The binder, a nanobody, covers a surface of a BrnT family toxin where a helix near the N-terminus lies beside an exposed strand. This patch offers both hydrophobic side chains and backbone groups free to form hydrogen bonds. All structures and binding effects here are computed, not measured.

Target sequence: MTESLTHLFAGISEFGWNPPKRESNLIDHKIDFAHVRQIFDGYIFVRRSDRHGEIRYQIFGYLEGREVAVACTIRGTFCHIISARRARKDERRKYYDRL

Starting nanobody: EVQLVESGGGLVQPGGSLRLSCAASGFTFSSNNAIHWVRRAPGKGEELVARIFLGDGSTYYADSVKGRFTISADISKNTAYLQMNSLRVEDTAVYYCARIWFKQIGPDALIYFRHWGQGTLVTVSS

Numbering runs sequentially along each chain, not by an antibody scheme. Initially, CDR2 rests on the target helix around Thr6, His7 and Ala10, while CDR3 pairs with the target strand at Ile44, Val46 and Arg48. Each candidate is built on and compared with the parent, the best design so far.

## Candidate 1

F53I+Q104E+P107S replaces CDR2's Phe53, which rests on target Thr6, His7 and Ala10, and two CDR3 residues without steady contacts. The set is predicted to boost binding greatly and becomes the parent. Ile53 keeps target His7, Glu104 hydrogen-bonds to target Thr6, and Ser107 grazes target Leu5. Binder Asp56 also bonds to that histidine, so added polar contacts with the helix may explain the gain.

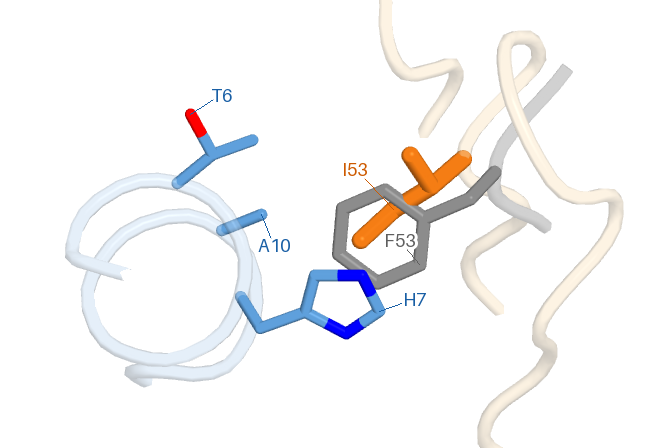
F53I beside target Thr6, His7 and Ala10, with the old side chain gray, the new one orange and target residues blue. Here and below, any dashes link polar atoms that lie close in one sampled model; the description keeps to bonds found in a majority of the models.

## Candidate 2

S58I+F102Y+F113R changes CDR2's Ser58, which brushes target His7, and two CDR3 rings: Phe102 on target Thr6, and Phe113 on target Gly42 and Tyr43. The modelled interaction gets weaker. All three replacements keep those partners, but binder Tyr60 leaves target Thr77, a possible cost.

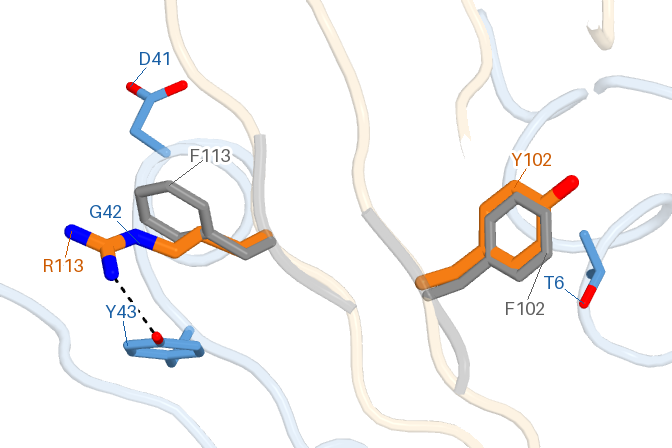
F113R and F102Y with target Thr6, Gly42 and Tyr43.

## Candidate 3

In R51L+D56E+I105Y+F113P, CDR2's Arg51 and CDR3's Ile105 start with only glancing contacts, Asp56 bonds to target His7, and Phe113 covers target Gly42 and Tyr43. Predicted binding diminishes sharply. Leu51, Glu56 and Tyr105 reach target Gly11, Ser4 and Arg98 respectively, while CDR3's strand contacts rearrange. Proline may constrain the loop unfavorably.

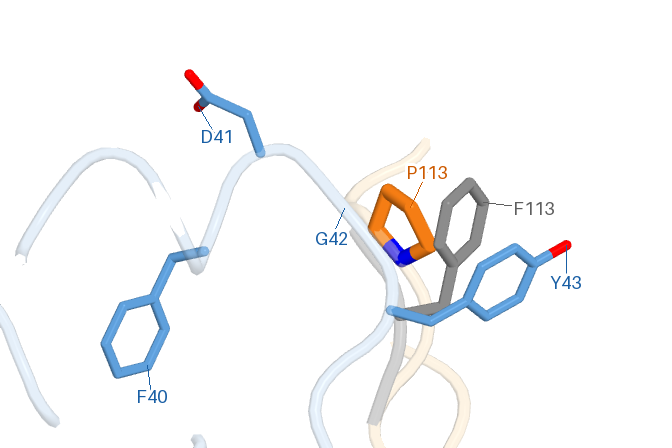
F113P near target Phe40, Asp41, Gly42 and Tyr43.

## Candidate 4

R51F+A109L+Y112S+F113R alters the loosely engaged Arg51 and three CDR3 residues. Ala109 touches target Phe45 and Arg47, Tyr112 touches target Phe9, Phe40 and Ile44, and Phe113 covers target Gly42 and Tyr43. The modelled interaction gets stronger, making this the parent.

Phe51 lies on target Ala10 and Gly11, whose small size plausibly lets a ring approach closely. The strand pairing also slips by one residue: Leu109 takes over the backbone bond to target Val46, and binder Ile111 the bond to target Ile44. The leucine meets target Leu5 and Thr6, and the isoleucine target Phe9, while Ser112 and Arg113 touch target Tyr43 and Gly42. This register may fit better, though no mutation is isolated.

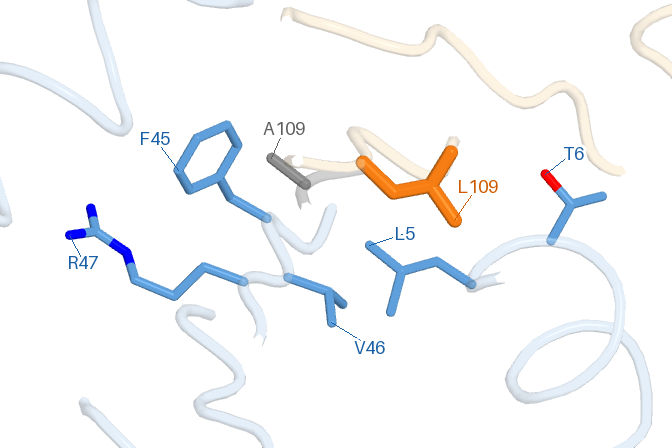
A109L among target Leu5, Thr6, Phe45, Val46 and Arg47.

## Candidate 5

D108G+L109A+S112N acts on CDR3, where Asp108 touches target Phe45 and Arg47, Leu109 target Leu5 and Thr6, and Ser112 target Tyr43. The combination is predicted to diminish binding. Asn112 keeps its partner, but Gly108 only skims the strand and Ala109 retains just the backbone bond. Lost side-chain packing is the likely cost.

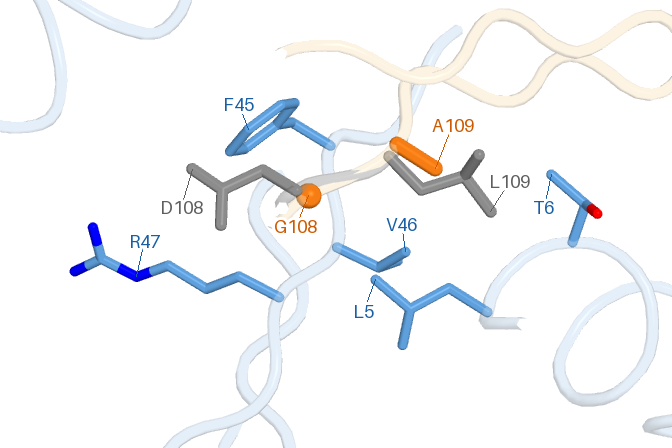
L109A and D108G with target Leu5, Thr6, Phe45 and Arg47.

## Candidate 6

I53F+W101S+S107P+D108G replaces Ile53 on target Thr6 and His7, CDR3's Trp101 on target Tyr43, Ser107 near target Leu5, and Asp108 on the strand. The result is a weaker modelled interaction. Phe53 holds only the threonine, Pro107 remains marginal, Ser101 has no steady partner and Gly108 loosens, suggesting that too much packing is removed.

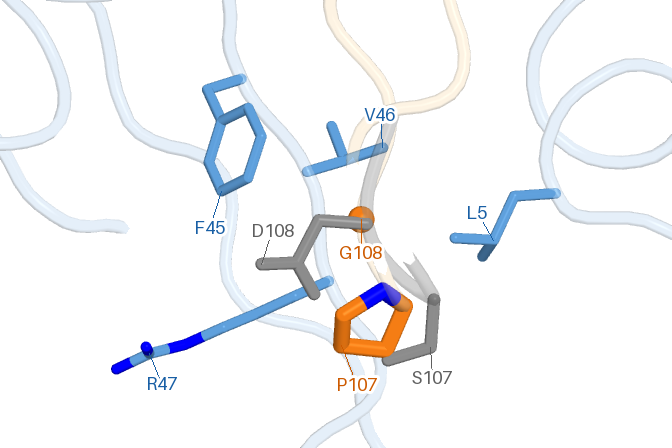
D108G and S107P beside target Leu5, Phe45, Val46 and Arg47.

## Candidate 7

L109A+S112R+R113Y changes the residues on target Leu5 and Thr6, Tyr43, and Gly42, respectively. Predicted binding diminishes. Arg112 and Tyr113 hydrogen-bond to the target backbone at Asp41 and Phe9, but these gains apparently cannot offset the helix packing lost at binder positions 109 and 53.

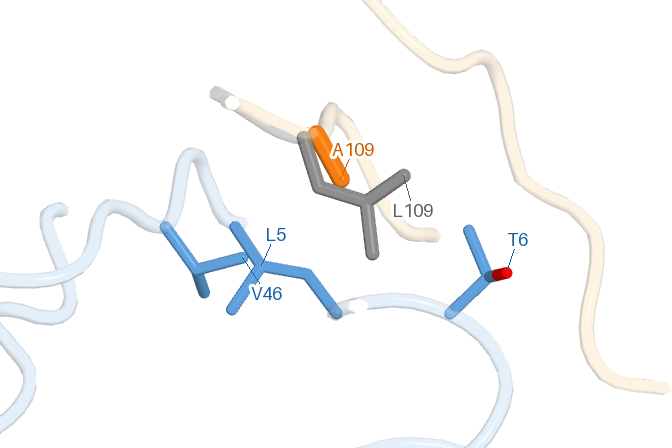
L109A with target Leu5, Thr6 and Val46.

## Candidate 8

F102N+L109W+R113Y swaps Phe102 and Leu109, which both touch target Thr6, and Arg113 on target Gly42. The modelled interaction gets much weaker. No reliable placement emerges, so new contacts cannot be read. Asparagine may cover too little of the helix, or tryptophan may crowd it.

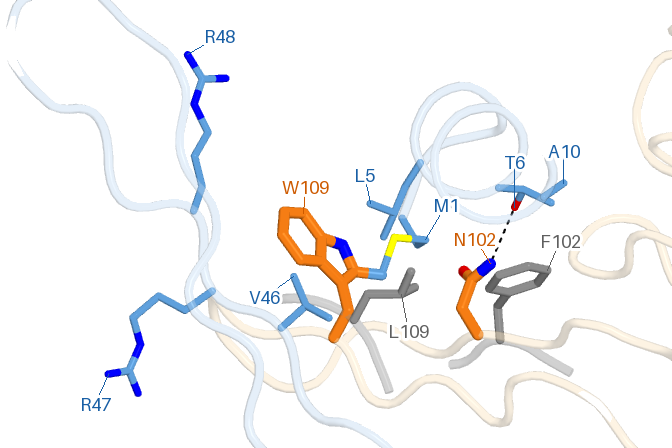
L109W and F102N near target Leu5, Thr6, Ala10 and Val46.

## Candidate 9

F51N+I53H+F102I changes three residues that together cover target Thr6, His7, Ala10 and Gly11. It is predicted to diminish binding greatly, and the nanobody's position becomes uncertain. Losing two phenylalanines and making CDR2 more polar plausibly strips the helix of hydrophobic cover.

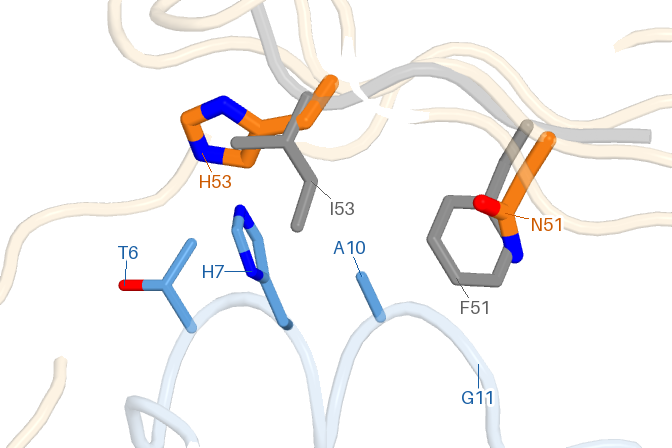
I53H and F51N with target Thr6, His7, Ala10 and Gly11.

## Candidate 10

I100Y+F102Y+S107T+I111Y lies within CDR3. Ile100 touches target Ala10, Phe102 target Thr6, and Ile111 target Phe9 and Ile44, while Ser107 grazes target Leu5. A much weaker modelled interaction follows. These contacts persist and Tyr111 adds hydrogen bonds to the helix backbone, though binder Ile53 loses target His7. The contacts do not explain so large a decline.

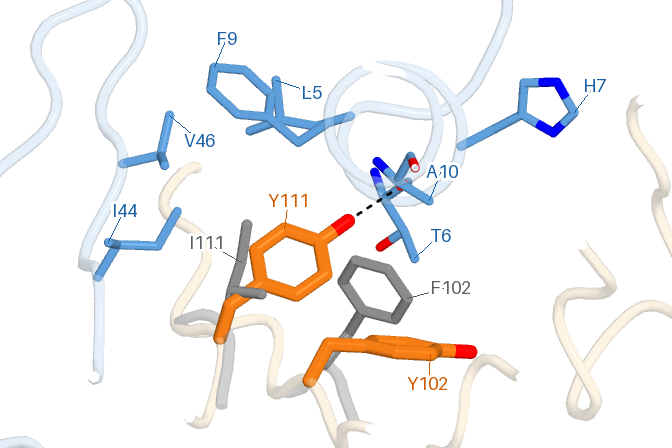
I111Y and F102Y among target Thr6, Phe9, Ala10 and Ile44.

## Candidate 11

F51L+L109I+R113K exchanges Phe51 on target Ala10 and Gly11, Leu109 on target Leu5 and Thr6, and Arg113 on target Gly42. Predicted binding diminishes steeply. Ile109 and Lys113 retain their contacts, but Leu51 moves to target His7 and the binder's framework Leu48 leaves target Ser13. Poorer coverage of the helix end may be responsible.

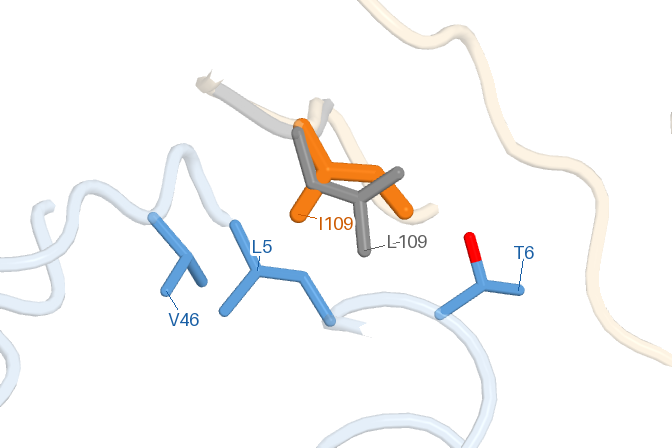
L109I beside target Leu5, Thr6 and Val46.

## Candidate 12

F51M+F102D+E104A+L109F replaces Phe51 on target Ala10 and Gly11, and three residues around target Thr6, which Glu104 now only brushes. The modelled interaction weakens greatly. The nanobody shifts, Asp102 hydrogen-bonds to target Ser4, Leu5 and Thr6, and binder His36 loses its bond to target Ala10. Burying a charge may cost more than the new bonds return.

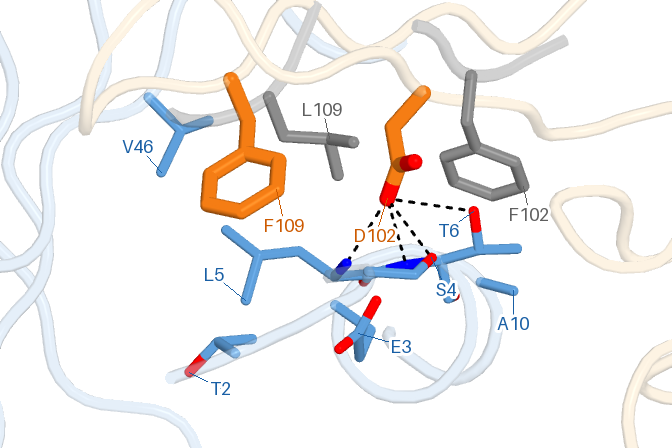
L109F and F102D with target Ser4, Leu5, Thr6 and Val46.

## Candidate 13

F51P+F102R+I105R substitutes both phenylalanines on the target helix, along with Ile105 on target Arg98. The trio is predicted to diminish binding severely, and no dependable bound arrangement appears. Proline could distort the base of CDR2, and the arginines bring charge to formerly nonpolar positions.

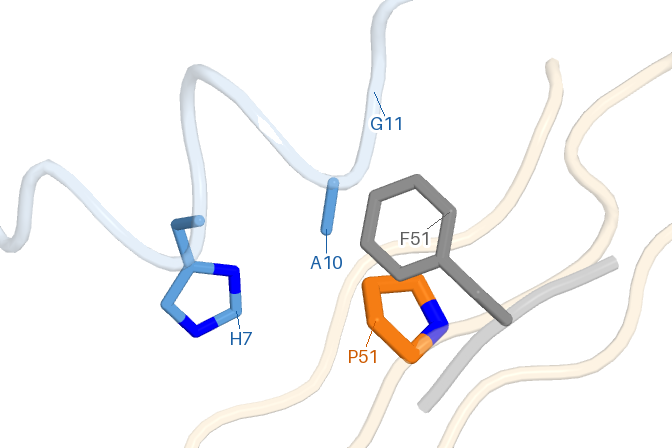
F51P near target His7, Ala10 and Gly11.

## Candidate 14

F102L+S107F+L109I changes Phe102 on target Thr6, Ser107 beside target Leu5, and Leu109 on both. The modelled interaction is far weaker, with the docking unresolved. Every replacement is hydrophobic, which suggests that shape matters here as well as oiliness.

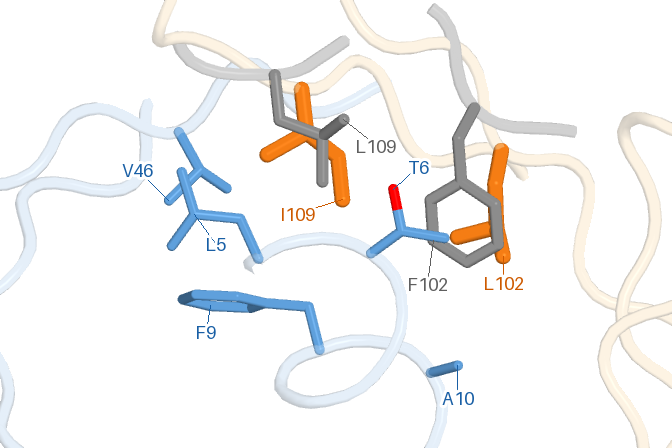
L109I and F102L with target Leu5, Thr6, Phe9 and Ala10.

## Candidate 15

F51R+W101Y+F102T+L109A alters Trp101 on target Tyr43 and three residues covering target Leu5, Thr6, Ala10 and Gly11. Predicted binding diminishes greatly. Arg51 bonds to the backbone of target His7 in place of the ring's packing, Tyr101 makes only faint contact, and Ala109 loses target Thr6. Thinner packing probably adds up.

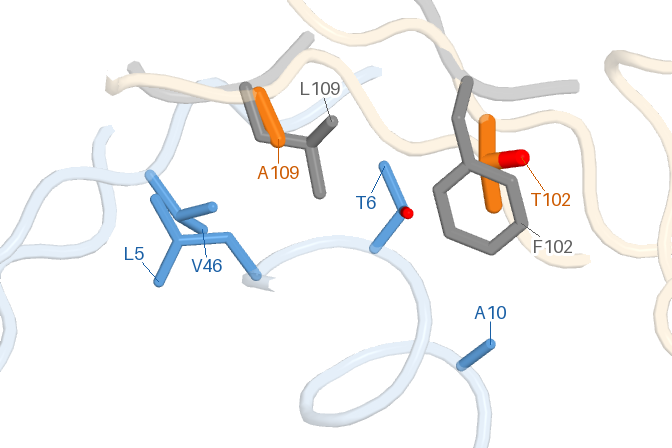
L109A and F102T beside target Leu5, Thr6, Ala10 and Val46.

## Candidate 16

F51R+F102T+L109A+I111F combines the same three helix-facing mutations with a change to Ile111, on target Phe9 and Ile44. Again the modelled interaction gets much weaker. Phe111 adds target Ala10, but Arg51 scarcely reaches the helix. The three shared mutations are plausible culprits.

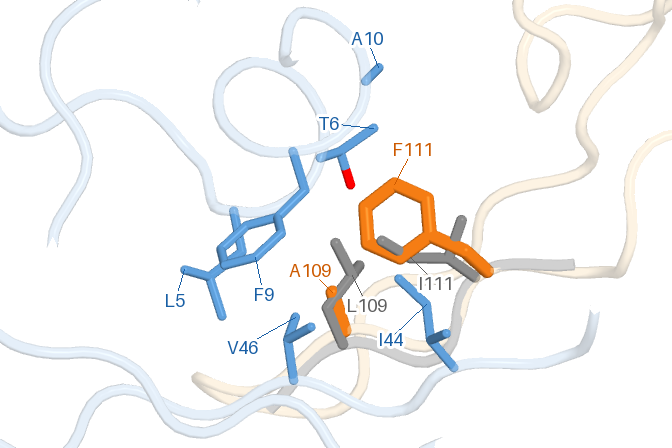
I111F and L109A among target Leu5, Phe9, Ala10 and Ile44.

## Candidate 17

S58D+W101T+L109A+I111F changes Ser58 near target His7, Trp101 on target Tyr43, and both strand-pairing residues. The set is predicted to diminish binding sharply. Asp58 bonds to the histidine and Phe111 adds target Thr6 and Val46, yet Thr101 disengages and Ala109 covers less helix. Those losses may dominate, or the larger ring may fit poorly.

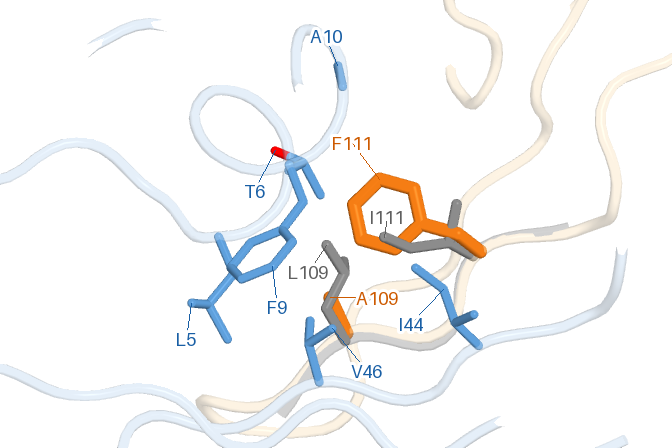
I111F and L109A with target Thr6, Phe9, Ile44 and Val46.

## Candidate 18

I53F+D108G+L109A+S112N replaces Ile53 and Leu109 on the target helix, Asp108 on target Phe45 and Arg47, and Ser112 on target Tyr43. The modelled interaction weakens. Phe53 adds target Ala10 and Asn112 bonds to the backbone of target Gly42, but as in candidate 5, Gly108 and Ala109 surrender packing that probably matters more.

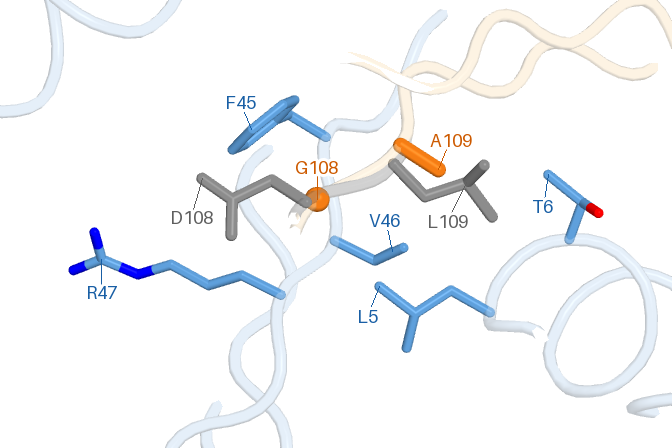
L109A and D108G near target Leu5, Thr6, Phe45 and Arg47.

## Candidate 19

N33D+I100S+F102Y changes CDR1's Asn33, which has no steady contact, Ile100 on target Ala10, and Phe102 on target Thr6. It is predicted to boost binding and becomes the parent. Neither Asp33 nor Ser100 steadily touches the target, but Tyr102 spans both helix residues. Binder His36 gains packing against target Ala10, Glu104 bonds to the backbone of target Thr6, and Leu109 reaches target Phe9. Since F102Y also occurs in candidates 2 and 10, any benefit seems to depend on context, perhaps on room freed by Ser100.

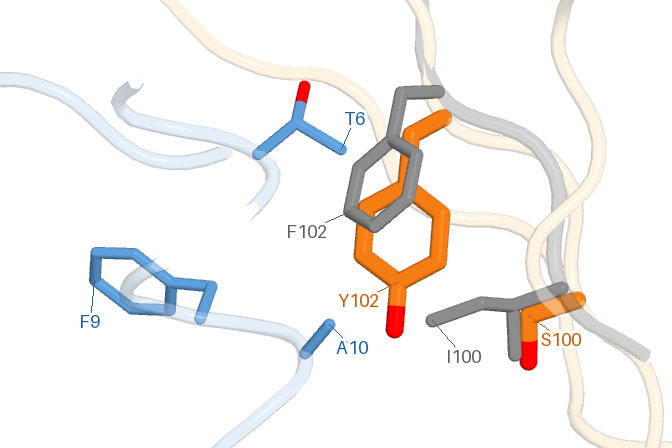
F102Y and I100S beside target Thr6, Phe9 and Ala10.

## The resulting design

Candidate 19 is the best overall, with a modelled interaction far stronger than the starting one and a confidently predicted interface. It carries the mutations of candidates 1, 4 and 19.

Final sequence: EVQLVESGGGLVQPGGSLRLSCAASGFTFSSNDAIHWVRRAPGKGEELVAFIILGDGSTYYADSVKGRFTISADISKNTAYLQMNSLRVEDTAVYYCARSWYKEIGSDLLISRRHWGQGTLVTVSS

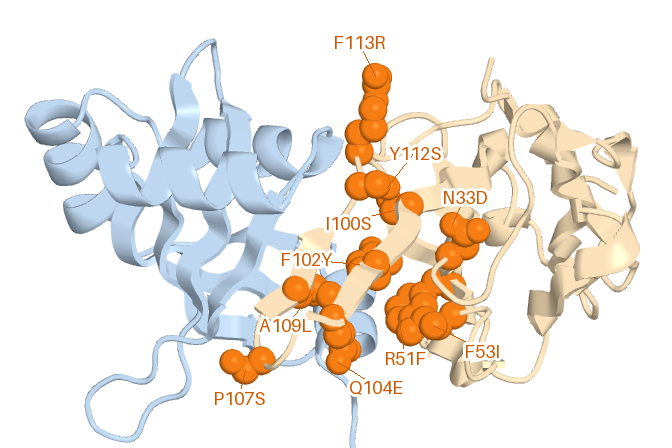
The whole final complex, with the target pale blue, the binder pale orange and side chains that differ from the start as orange spheres.

## What this target wants

The predictions favor a CDR3 that pairs with the backbone of target Ile44 and Val46 while pressing aliphatic side chains, Leu109 and Ile111, against target Leu5 and Phe9. Alongside, they favor a large ring, Trp101, on target Tyr43, and an acidic Asp108, which ends up touching target Phe45 and forming a salt bridge with target Arg98.

Over the helix, they favor aromatic rings at binder positions 51 and 102, a compact hydrophobic Ile53, and hydrogen bonds from binder His36 and Glu104. Mutations always arrive in groups, so each preference is an inference.

The predictions disfavor sets that trim binder positions 101, 108 or 109, reshape Leu109, enlarge Ile111, or remove the ring at 51 or 102. Extra hydrogen bonds do not rescue predicted binding in those sets.